# Questions about a nanobody on a RelE/ParE family toxin

## The target and its site

What is the target? It is a type II toxin-antitoxin system toxin of the RelE/ParE family, from Bacillota, and the sequence shown may be one domain of it. In such systems, a toxin that can halt growth is held in check by its partner antitoxin.

Target sequence: MNVYTYKTAGGKDLIIEFIQSLDKPEKAEGMLILKILKDGSSVELAKLKAERFDGAIWEIKFKNHNRIFFVFENENDIYLLHACKKQKNKTELKDKRLVFQRCKEMLKKR

What is the binder? It is a nanobody, a single antibody domain that reaches its target mainly through three loops: CDR1, CDR2 and CDR3. Residues are numbered sequentially along each chain as shown, not by an antibody scheme.

Starting nanobody: QVQLVESGGGVVQPGRSLRLSCAASGSLSSFDIIGWYRQAPGKQRELVASIVTFLGKKNYADSVKGRFTISRDNSKNTMYLQMNSLKPEDTAVYYCYADYIDRLGAPPSDRTTYWGQGTQVTVSS

Co-folded model of the target and the binder:
């Protein structure tokens, strides 16, 4: 699939920056998830265990309470909206607001 | 245990169509991958088509792309294989399957692939 990541107006890739800030095992898994989304087999994609988060928004959980939120643009294109570490087994309100805001921005560009 | 039962196989002429069905005794949406394999005489079982269930991503063998369409109806716990423009090379026993896949980074589990008993498809003049 074609994988697009949320970037700031200055071109900063917030998804990559989040993953690169993680400890080595978590960073490795985060980068592997991106590779699997782009080029993964059916089995590799199944290992991601993506779940519906809210409305059109999907969530992938990975090592040490990390999350990646994304939407489908179409059958072949996905947009990664936000990545964060979950506190107390729930997504914080600030992260939810970012995810919904970025989803709205991406849909508006269509 | 989940049971998978295929139907819709038969003998058809080249260029014709068939629709295979696979009814499941349990929920198909509880598996990670569902789909169809086939095995021709003297050959190994090969993947034909699959769905990654929670992503809805469909995959096809190159030999069937553009001719075969996999689909599912969760309300009927049934998946389908629409086979158009059939060729003699499509002659095989077709098996539906359902699979549990361990989460990325998890140790292997005891969960296994479930197979149907197969349905024969023969394409000949």
């Amino acid at each position: 699939m074609n994988v697009y990541t949320y970037k700031t107006a200055g071109g900063k890739d917030l998804i990559i920056e989040f993953i690169q800030s993680l400890d080595k095992p978590e960073k490795a898994e985060g980068m592997l998830i991106l590779k699997i989304l782009k080029d993964g087999s059916s089995v590799e994609l199944a290992k991601l265990k993506a779940e519906r988060f809210d409305g059109a928004i999907w969530e992938i959980k990975f090592k040490n309470h990390n999350r990646i939120f994304f939407v489908f643009e179409n059958e072949n294109d996905i947009y990664l909206l936000h990545a964060c570490k979950k506190q107390k087994n729930k997504t914080e309100l600030k992260d939810k607001r970012l995810v919904f805001q970025r989803c709205k921005e991406m849909l508006k560009k269509r | 245990q989940v049971q998978l039962v295929e139907s819709g196989g038969g003998v058809v002429q080249p260029g014709r169509s068939l629709r295979l069905s696979c009814a499941a005794s349990g929920s198909l949406s509880s598996f990670d991958i569902i789909g169809w394999y086939r095995q021709a005489p003297g050959k190994q079982r090969e993947l034909v088509a699959s769905i990654v269930t929670f992503l809805g991503k469909k995959n096809y063998a190159d030999s069937v792309k553009g001719r075969f369409t996999i689909s599912r109806d969760n309300s009927k716990n049934t998946m389908y294989l629409q086979m158009n423009s059939l060729k003699p090379e499509d002659t095989a026993v077709y098996y539906c399957y359902a699979d549990y896949i361990d989460r990325l980074g998890a140790p292997p589990s005891d969960r296994t692939t479930y197979w149907g008993q197969g349905t024969q498809v023969t394409v000949s003049s």

How far can the answers be trusted? Every structure and every outcome here is computed by a model; nothing has been measured at the bench.

What does the site look like? Much of it is a target helix running from Ser42 to Leu48, with Lys47 and Lys49 supplying positive charge and Val43, Leu45 and Ala46 supplying nonpolar surface. Beside it lie Leu32 and Ile36 from another helix, the loop residues Met1, Gly40 and Ala50, and the strand residues Trp58, Phe70 and Phe72.

## Three loops around the target's helix

What happens when Ile33, in the nanobody's CDR1, becomes tyrosine (I33Y)?

Result: The variant is much less likely to bind, by the model, and the best design so far stays the starting one. Ile33 rests against the target's Ser42, Val43 and Ala46, whereas Tyr33 is given no reliable placement. These are small target side chains, so the larger, partly polar tyrosine may simply be too big here.

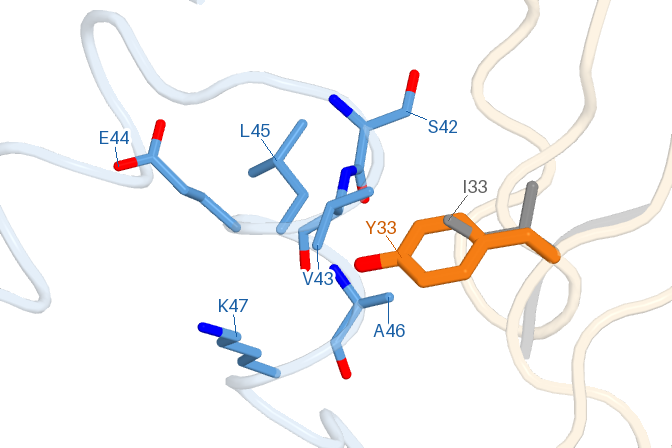
Close-up of I33Y laid onto the earlier design's pose, with the old side chain gray, the new one orange and target residues, including Ser42, Val43 and Ala46, blue. The close-ups each come from a single predicted structure, whose polar contacts are dashed; the text follows the consensus of the predictions, so the two can differ.

What if Arg103, in CDR3, is cut back to serine (R103S)?

Result: This mutation is predicted to destabilize the complex strongly, and it is not kept. Arg103 lies against the target's Lys49; the model cannot settle on a position for Ser103. Serine is probably too short to replace the contact made by the long arginine side chain.

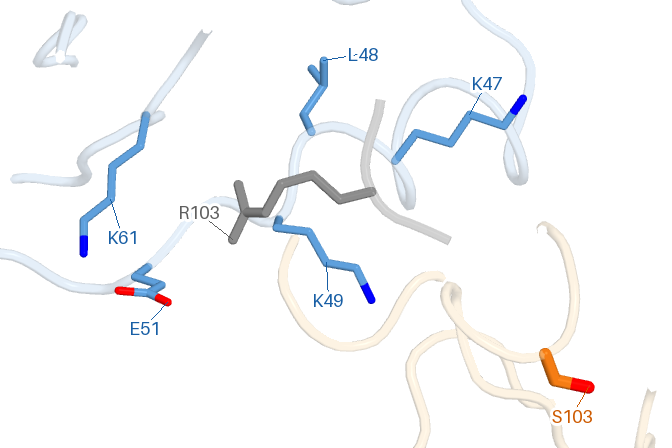
Close-up of R103S laid onto the earlier design's pose, with target residues including Lys47, Leu48 and Lys49.

Can Val52, in CDR2, be exchanged for glutamate (V52E)?

Result: By the model, binding becomes far less likely, so Val52 remains. It touches the target's Ser42, Leu45 and Ala46, and no dependable arrangement is predicted for Glu52. A likely reason is that a charged side chain is poorly matched to the nonpolar surface of Leu45 and Ala46.

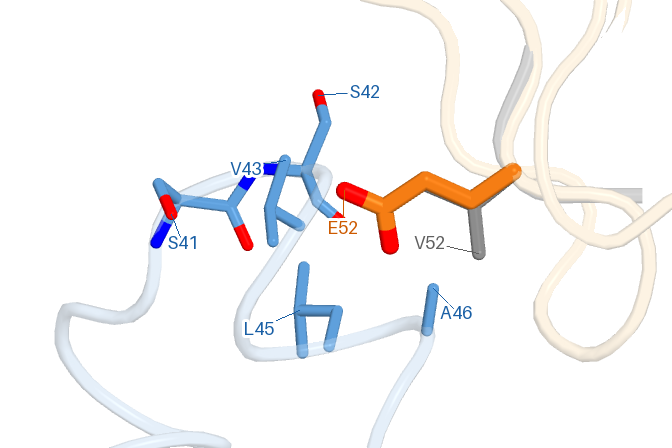
Close-up of V52E laid onto the earlier design's pose, with target residues including Ser42, Leu45 and Ala46.

How does CDR3 respond when Ile101 becomes arginine (I101R)?

Result: The variant is predicted to be far less stable in complex, and the best design so far is unchanged. Ile101 leans on the target's Ala46 and Lys47, while its backbone hydrogen-bonds to Lys49. Arg101 has no trustworthy pose. Bringing another positive charge towards two lysines is plausibly unfavorable.

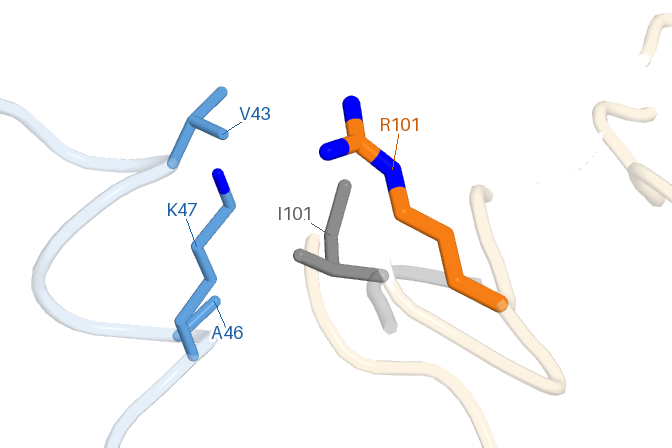
Close-up of I101R laid onto the earlier design's pose, with target residues Val43, Ala46 and Lys47.

Does the opposite charge fare differently at the same position, with glutamate for Ile101 (I101E)?

Result: No, the model again rates binding as much less likely, and Ile101 stays. The contacts at stake are the same, with the target's Ala46, Lys47 and Lys49, and Glu101 is not placed with confidence either. Since both charges fail in prediction, the position seems to need a nonpolar side chain more than it needs a partner for the lysines.

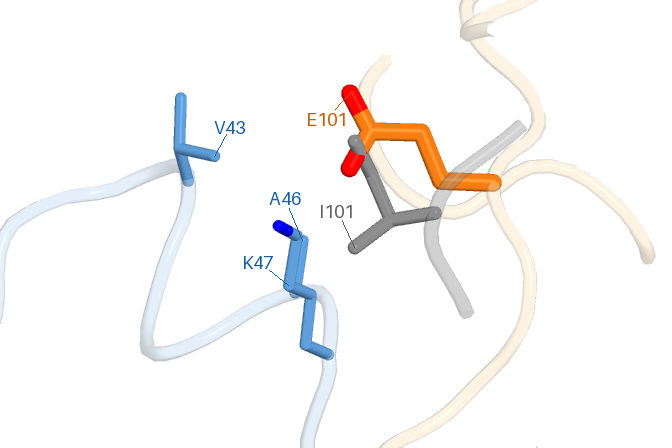
Close-up of I101E, with target residues Val43, Ala46 and Lys47.

## CDR2 and the target's Ala50

What do two mutations in CDR2 do together, Phe54 to aspartate and Lys57 to methionine (F54D, K57M)?

Result: The pair leaves predicted binding about level with the best design so far, so neither mutation is carried forward. Phe54 had covered the target's Lys49 and Ala50; the side chain of Asp54 instead hydrogen-bonds to the backbone of Ala50. Met57 keeps Lys57's contact with the target's Leu45 and adds Met1. Elsewhere, the binder's Ser50 gains a hydrogen bond to the target's Ser42, and its Leu55 reaches Ala50. New contacts may be offsetting the lost aromatic surface, but the two mutations cannot be judged separately.

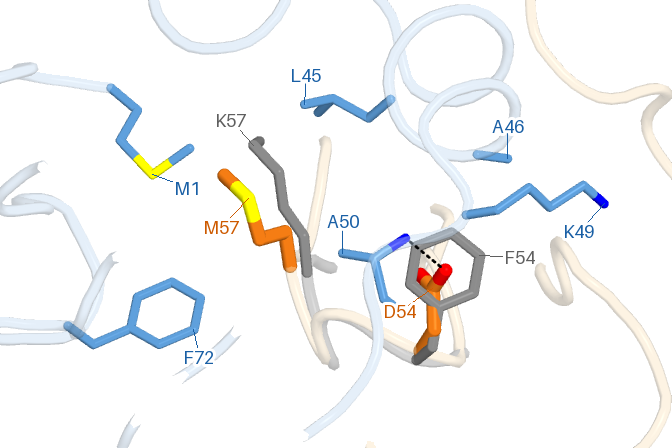
Close-up of F54D and K57M, with target residues including Met1, Leu45, Lys49 and Ala50.

With Phe54 back in place, what if it alone becomes valine (F54V)?

Result: The complex is predicted to be badly destabilized, and Phe54 is retained. The model finds no convincing placement for Val54 against the target's Lys49 and Ala50. Valine has neither the broad ring of phenylalanine nor the polar group of aspartate, which may be why it does not fit the pattern of the previous variant.

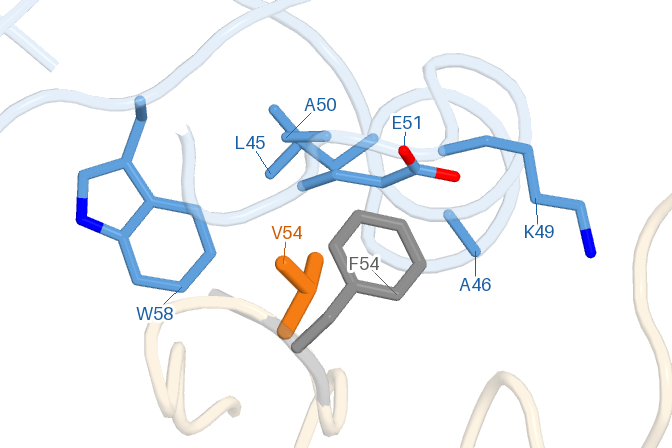
Close-up of F54V laid onto the earlier design's pose, with target residues including Lys49, Ala50 and Trp58.

What about alanine at Phe54 together with methionine at Leu104 in CDR3 (F54A, L104M)?

Result: This double variant is much less likely to bind, by the model, and both mutations are dropped. Phe54 loses its settled contact with the target's Lys49 and Ala50. Leu104 loses its own with Leu32, Ile36 and Lys47, including a backbone-to-backbone hydrogen bond with Lys47. Neither new residue is confidently positioned, and nothing here shows which mutation does the harm.

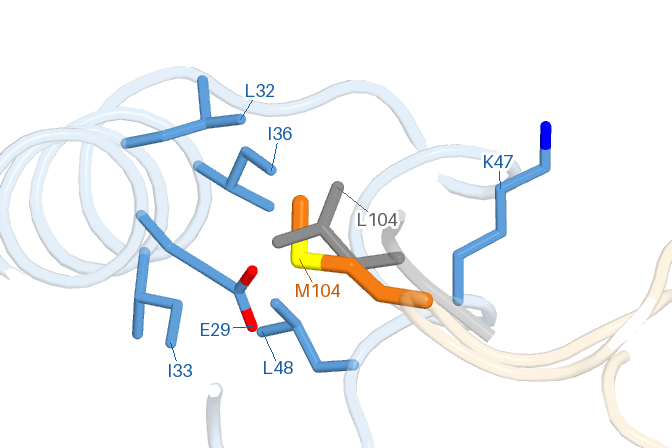
Close-up of L104M, with target residues including Leu32, Ile36 and Lys47.

Is isoleucine, larger than valine, a workable stand-in for Phe54 (F54I)?

Result: Not in this prediction: binding is rated far less likely, and the best design so far is still the starting one. As with valine, the contact with the target's Lys49 and Ala50 is no longer reliably modelled. Extra aliphatic bulk does not appear to substitute for an aromatic ring.

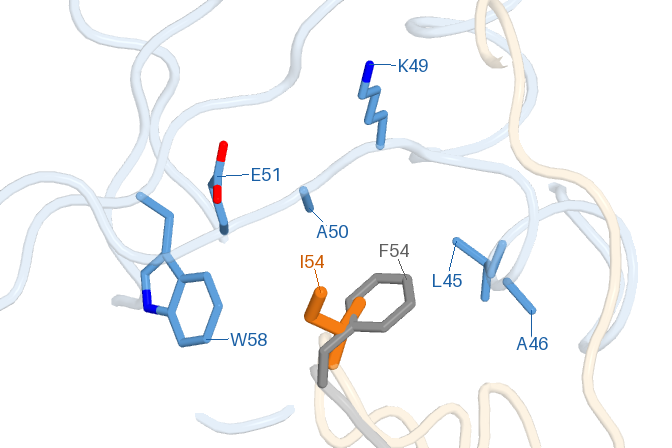
Close-up of F54I, with target residues including Lys49, Ala50 and Trp58.

## CDR3 and CDR2 along the target's helix and strands

What if Ile101, in CDR3, is trimmed to valine (I101V)?

Result: The variant is more likely to bind, by the model, and it becomes the best design so far, carrying Val101 forward. Val101 keeps everything listed for Ile101: contact with the target's Ala46 and Lys47, and the backbone hydrogen bond to Lys49. The binder's Ile33 loses its touch on Ser42. A slightly smaller nonpolar side chain may sit more easily here, though the contacts themselves do not show why it ranks higher.

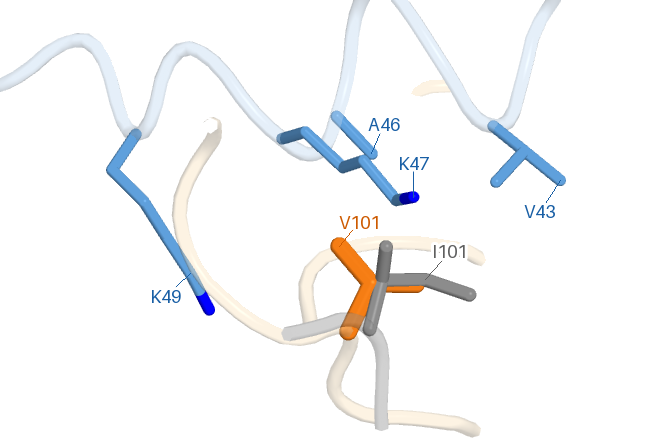
Close-up of I101V, with target residues Val43, Ala46, Lys47 and Lys49.

What does replacing Leu55, in CDR2, with serine do (L55S)?

Result: It is predicted to stabilize the complex, and Ser55 joins Val101 in the best design so far. Leu55 had met the target's Met1 and Phe72; Ser55 keeps only Phe72. Meanwhile, the binder's neighboring Phe54 gains contact with the target's Phe70. Perhaps a smaller residue at 55 leaves Phe54 freer to meet the target's aromatic side chains.

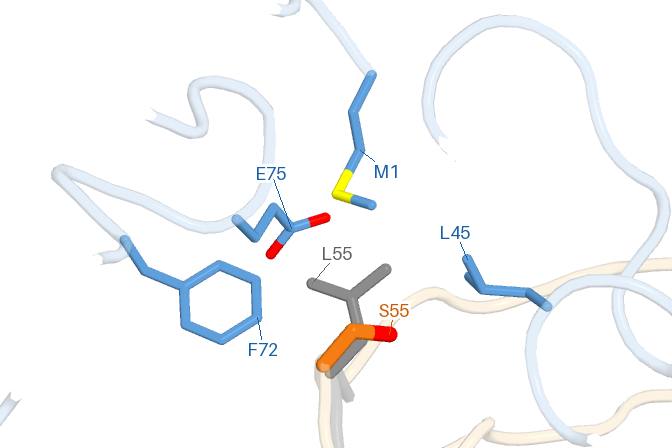
Close-up of L55S, with target residues Met1, Leu45, Phe72 and Glu75.

Does Asp102, in CDR3, tolerate the near-identical but uncharged asparagine (D102N)?

Result: Predicted binding drops sharply, and Asp102 stays. It makes only slight contact with the target's Lys47 and Lys49, yet the model has no firm placement for Asn102. The loss of a negative charge near two lysines is a plausible cause, since the two side chains are so alike in size.

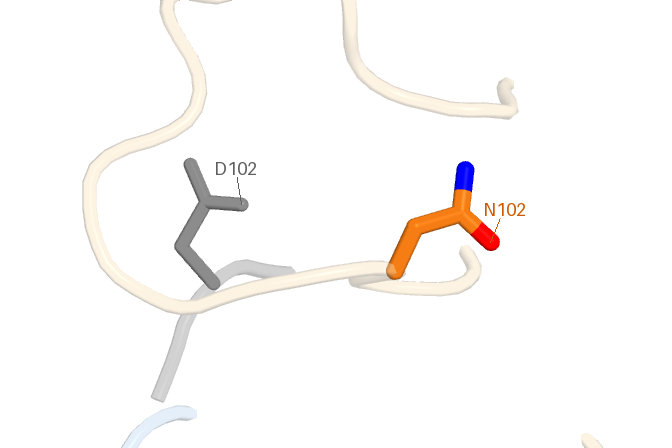
Close-up of D102N laid onto the earlier design's pose, with no target residue close enough to be drawn.

How does tyrosine do in place of Leu104 in CDR3 (L104Y)?

Result: The variant is less likely to bind, by the model, though the loss is not among the severe ones, and Leu104 is kept. Tyr104 still touches the target's Ile36 and Lys47 and keeps the backbone pairing with Lys47, but it exchanges Leu32 for Glu44. The binder's Arg103 also gains a side-chain hydrogen bond to the backbone of Leu48. The larger, more polar ring probably suits the nonpolar Leu32 and Ile36 less well than leucine does.

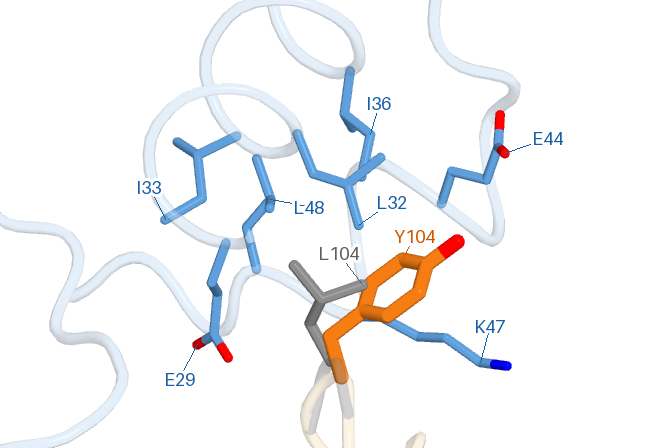
Close-up of L104Y, with target residues including Leu32, Ile36, Glu44 and Lys47.

What follows from changing Thr53 in CDR2 to valine and Ser109 in CDR3 to aspartate (T53V, S109D)?

Result: The pair is predicted to destabilize the complex greatly, and neither mutation is adopted. Neither Thr53 nor Ser109 had a lasting contact with the target, and neither replacement is placed with assurance. The contacts therefore do not explain the drop, and this variant cannot say which mutation is responsible.

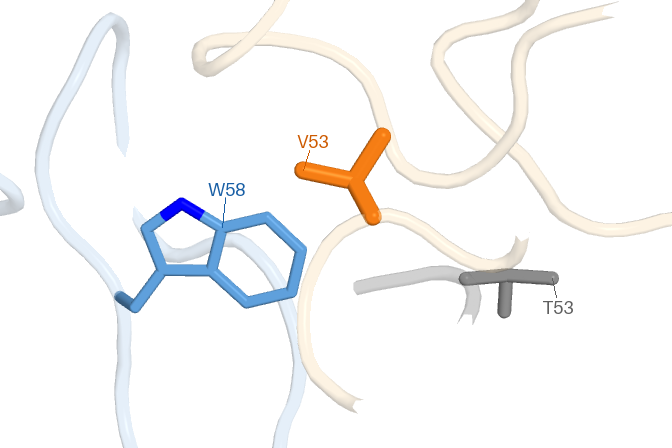
Close-up of T53V, with target residue Trp58.

And if S109D is paired with asparagine at Asp102 instead, both in CDR3 (D102N, S109D)?

Result: Binding is again rated much less likely, and the best design so far does not change. Asp102's light contact with the target's Lys47 and Lys49 is no longer confidently modelled. D102N had already brought a similar drop alone, so it may be enough to account for this one; the share of S109D stays unknown.

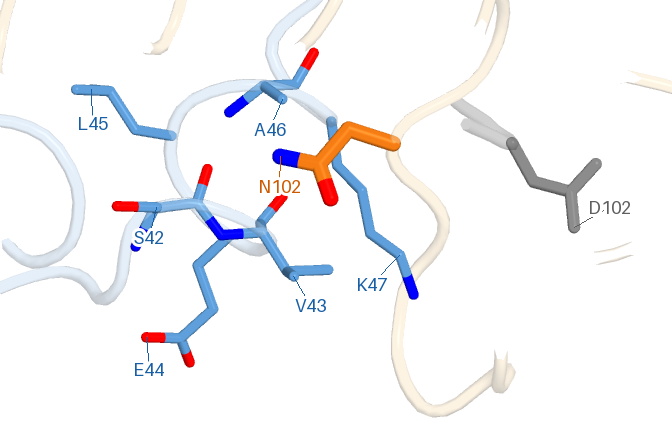
Close-up of D102N laid onto the earlier design's pose, with target residues including Ala46 and Lys47.

## CDR1 and CDR3 near the target's Lys49

Can Asp32, in CDR1, be lengthened to glutamate with its charge intact (D32E)?

Result: The model expects a much less stable complex, and Asp32 remains. Asp32 touches the target's Lys49 and forms a salt bridge with it. Glu32 carries the same charge but gets no confident position, so charge alone seems insufficient; the longer side chain may not fit.

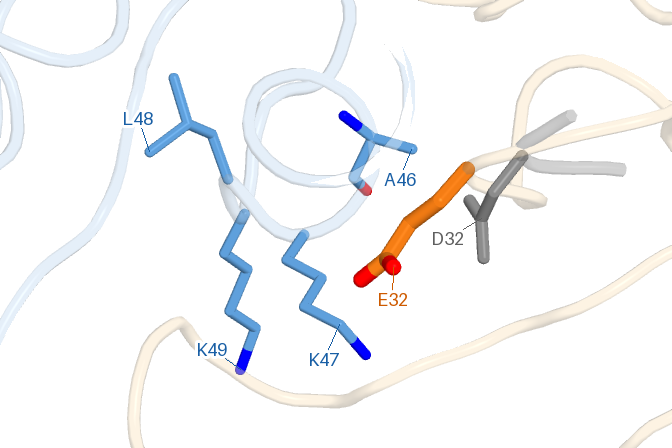
Close-up of D32E, with target residues Ala46, Lys47, Leu48 and Lys49.

What if Tyr100 becomes isoleucine while Ser109 becomes aspartate, both in CDR3 (Y100I, S109D)?

Result: This variant is more likely to bind, by the model, and both mutations enter the best design so far beside Val101 and Ser55. Tyr100 had no steady contact; Ile100 just grazes the target's Lys49. Asp109, like Ser109, has no lasting contact. Elsewhere, the side chain of the binder's Lys57 gains a hydrogen bond to the backbone of Gly40, while Val52 loses Ala46. These modest shifts do not clearly explain the gain, and its source could be either mutation or both.

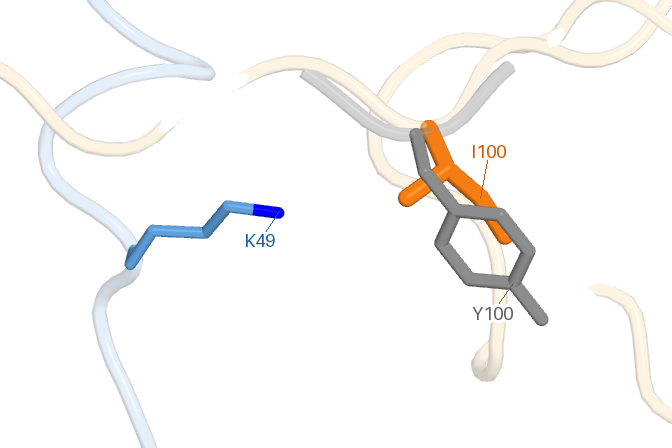
Close-up of Y100I, with target residue Lys49.

Could a small uncharged serine serve in place of Asp32 (D32S)?

Result: Predicted binding falls steeply, and Asp32 is kept. Serine has no charge with which to form the salt bridge to the target's Lys49, and the model offers no firm pose for Ser32. Losing that charge pair is the likeliest reason.

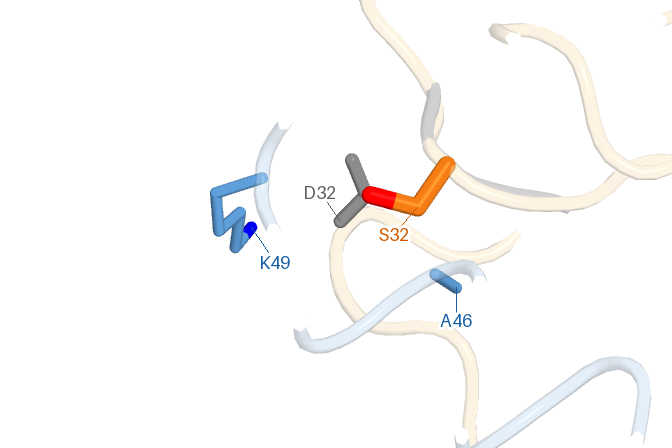
Close-up of D32S laid onto the earlier design's pose, with target residues Ala46 and Lys49.

## The interface as a whole

Which design is the overall best? It is the one carrying L55S, Y100I, I101V and S109D, predicted to be far more likely to bind than the starting nanobody. The model is moderately confident in its interface. There, the binder's Phe54 reaches the target's Leu45, Ala50, Trp58, Phe70 and Phe72.

Final nanobody: QVQLVESGGGVVQPGRSLRLSCAASGSLSSFDIIGWYRQAPGKQRELVASIVTFSGKKNYADSVKGRFTISRDNSKNTMYLQMNSLKPEDTAVYYCYADIVDRLGAPPDDRTTYWGQGTQVTVSS

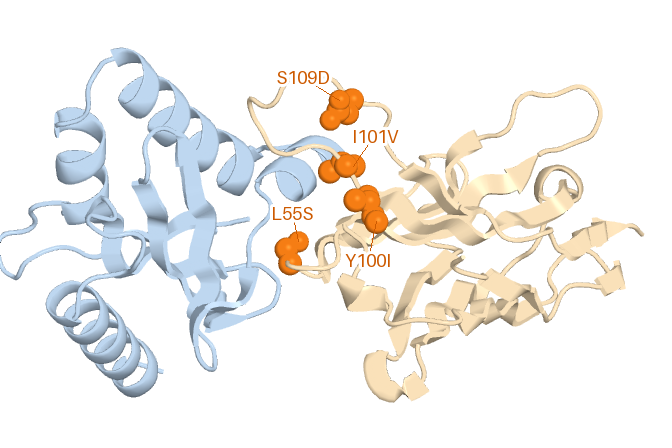
The whole final complex, with the target pale blue, the binder pale orange and the side chains that differ from the start shown as orange spheres.

What does this target want from a binder? The predictions favor a negative charge of the right length facing Lys49: aspartate at 32, where neither glutamate nor serine holds up. They also favor keeping aspartate at 102, near Lys47 and Lys49, even though it makes little direct contact.

Against the target's helix, they favor modest nonpolar side chains: isoleucine at 33, valine at 52 and valine at 101. Tyrosine at 33, glutamate at 52 and either charge at 101 all do badly. Leucine at 104 suits Leu32 and Ile36; tyrosine there is worse, while methionine was tried only beside another mutation. Arginine at 103 is favored over serine for covering Lys49.

In CDR2, phenylalanine at 54 is the safest choice for the aromatic strand residues. Valine and isoleucine fail in its place, while aspartate holds level only alongside methionine at 57, where lysine also works. A small serine at 55 is favored over leucine.

The remaining advice is less certain. Isoleucine at 100 and aspartate at 109 help as a pair, but their separate effects are unknown. Aspartate at 109 also appears in two poor variants, so its value may depend on what accompanies it. Valine at 53 is best avoided until it is tested alone. Above all, the predictions warn against trusting contacts by themselves: some positions that hardly touch the target still matter to the computed outcome.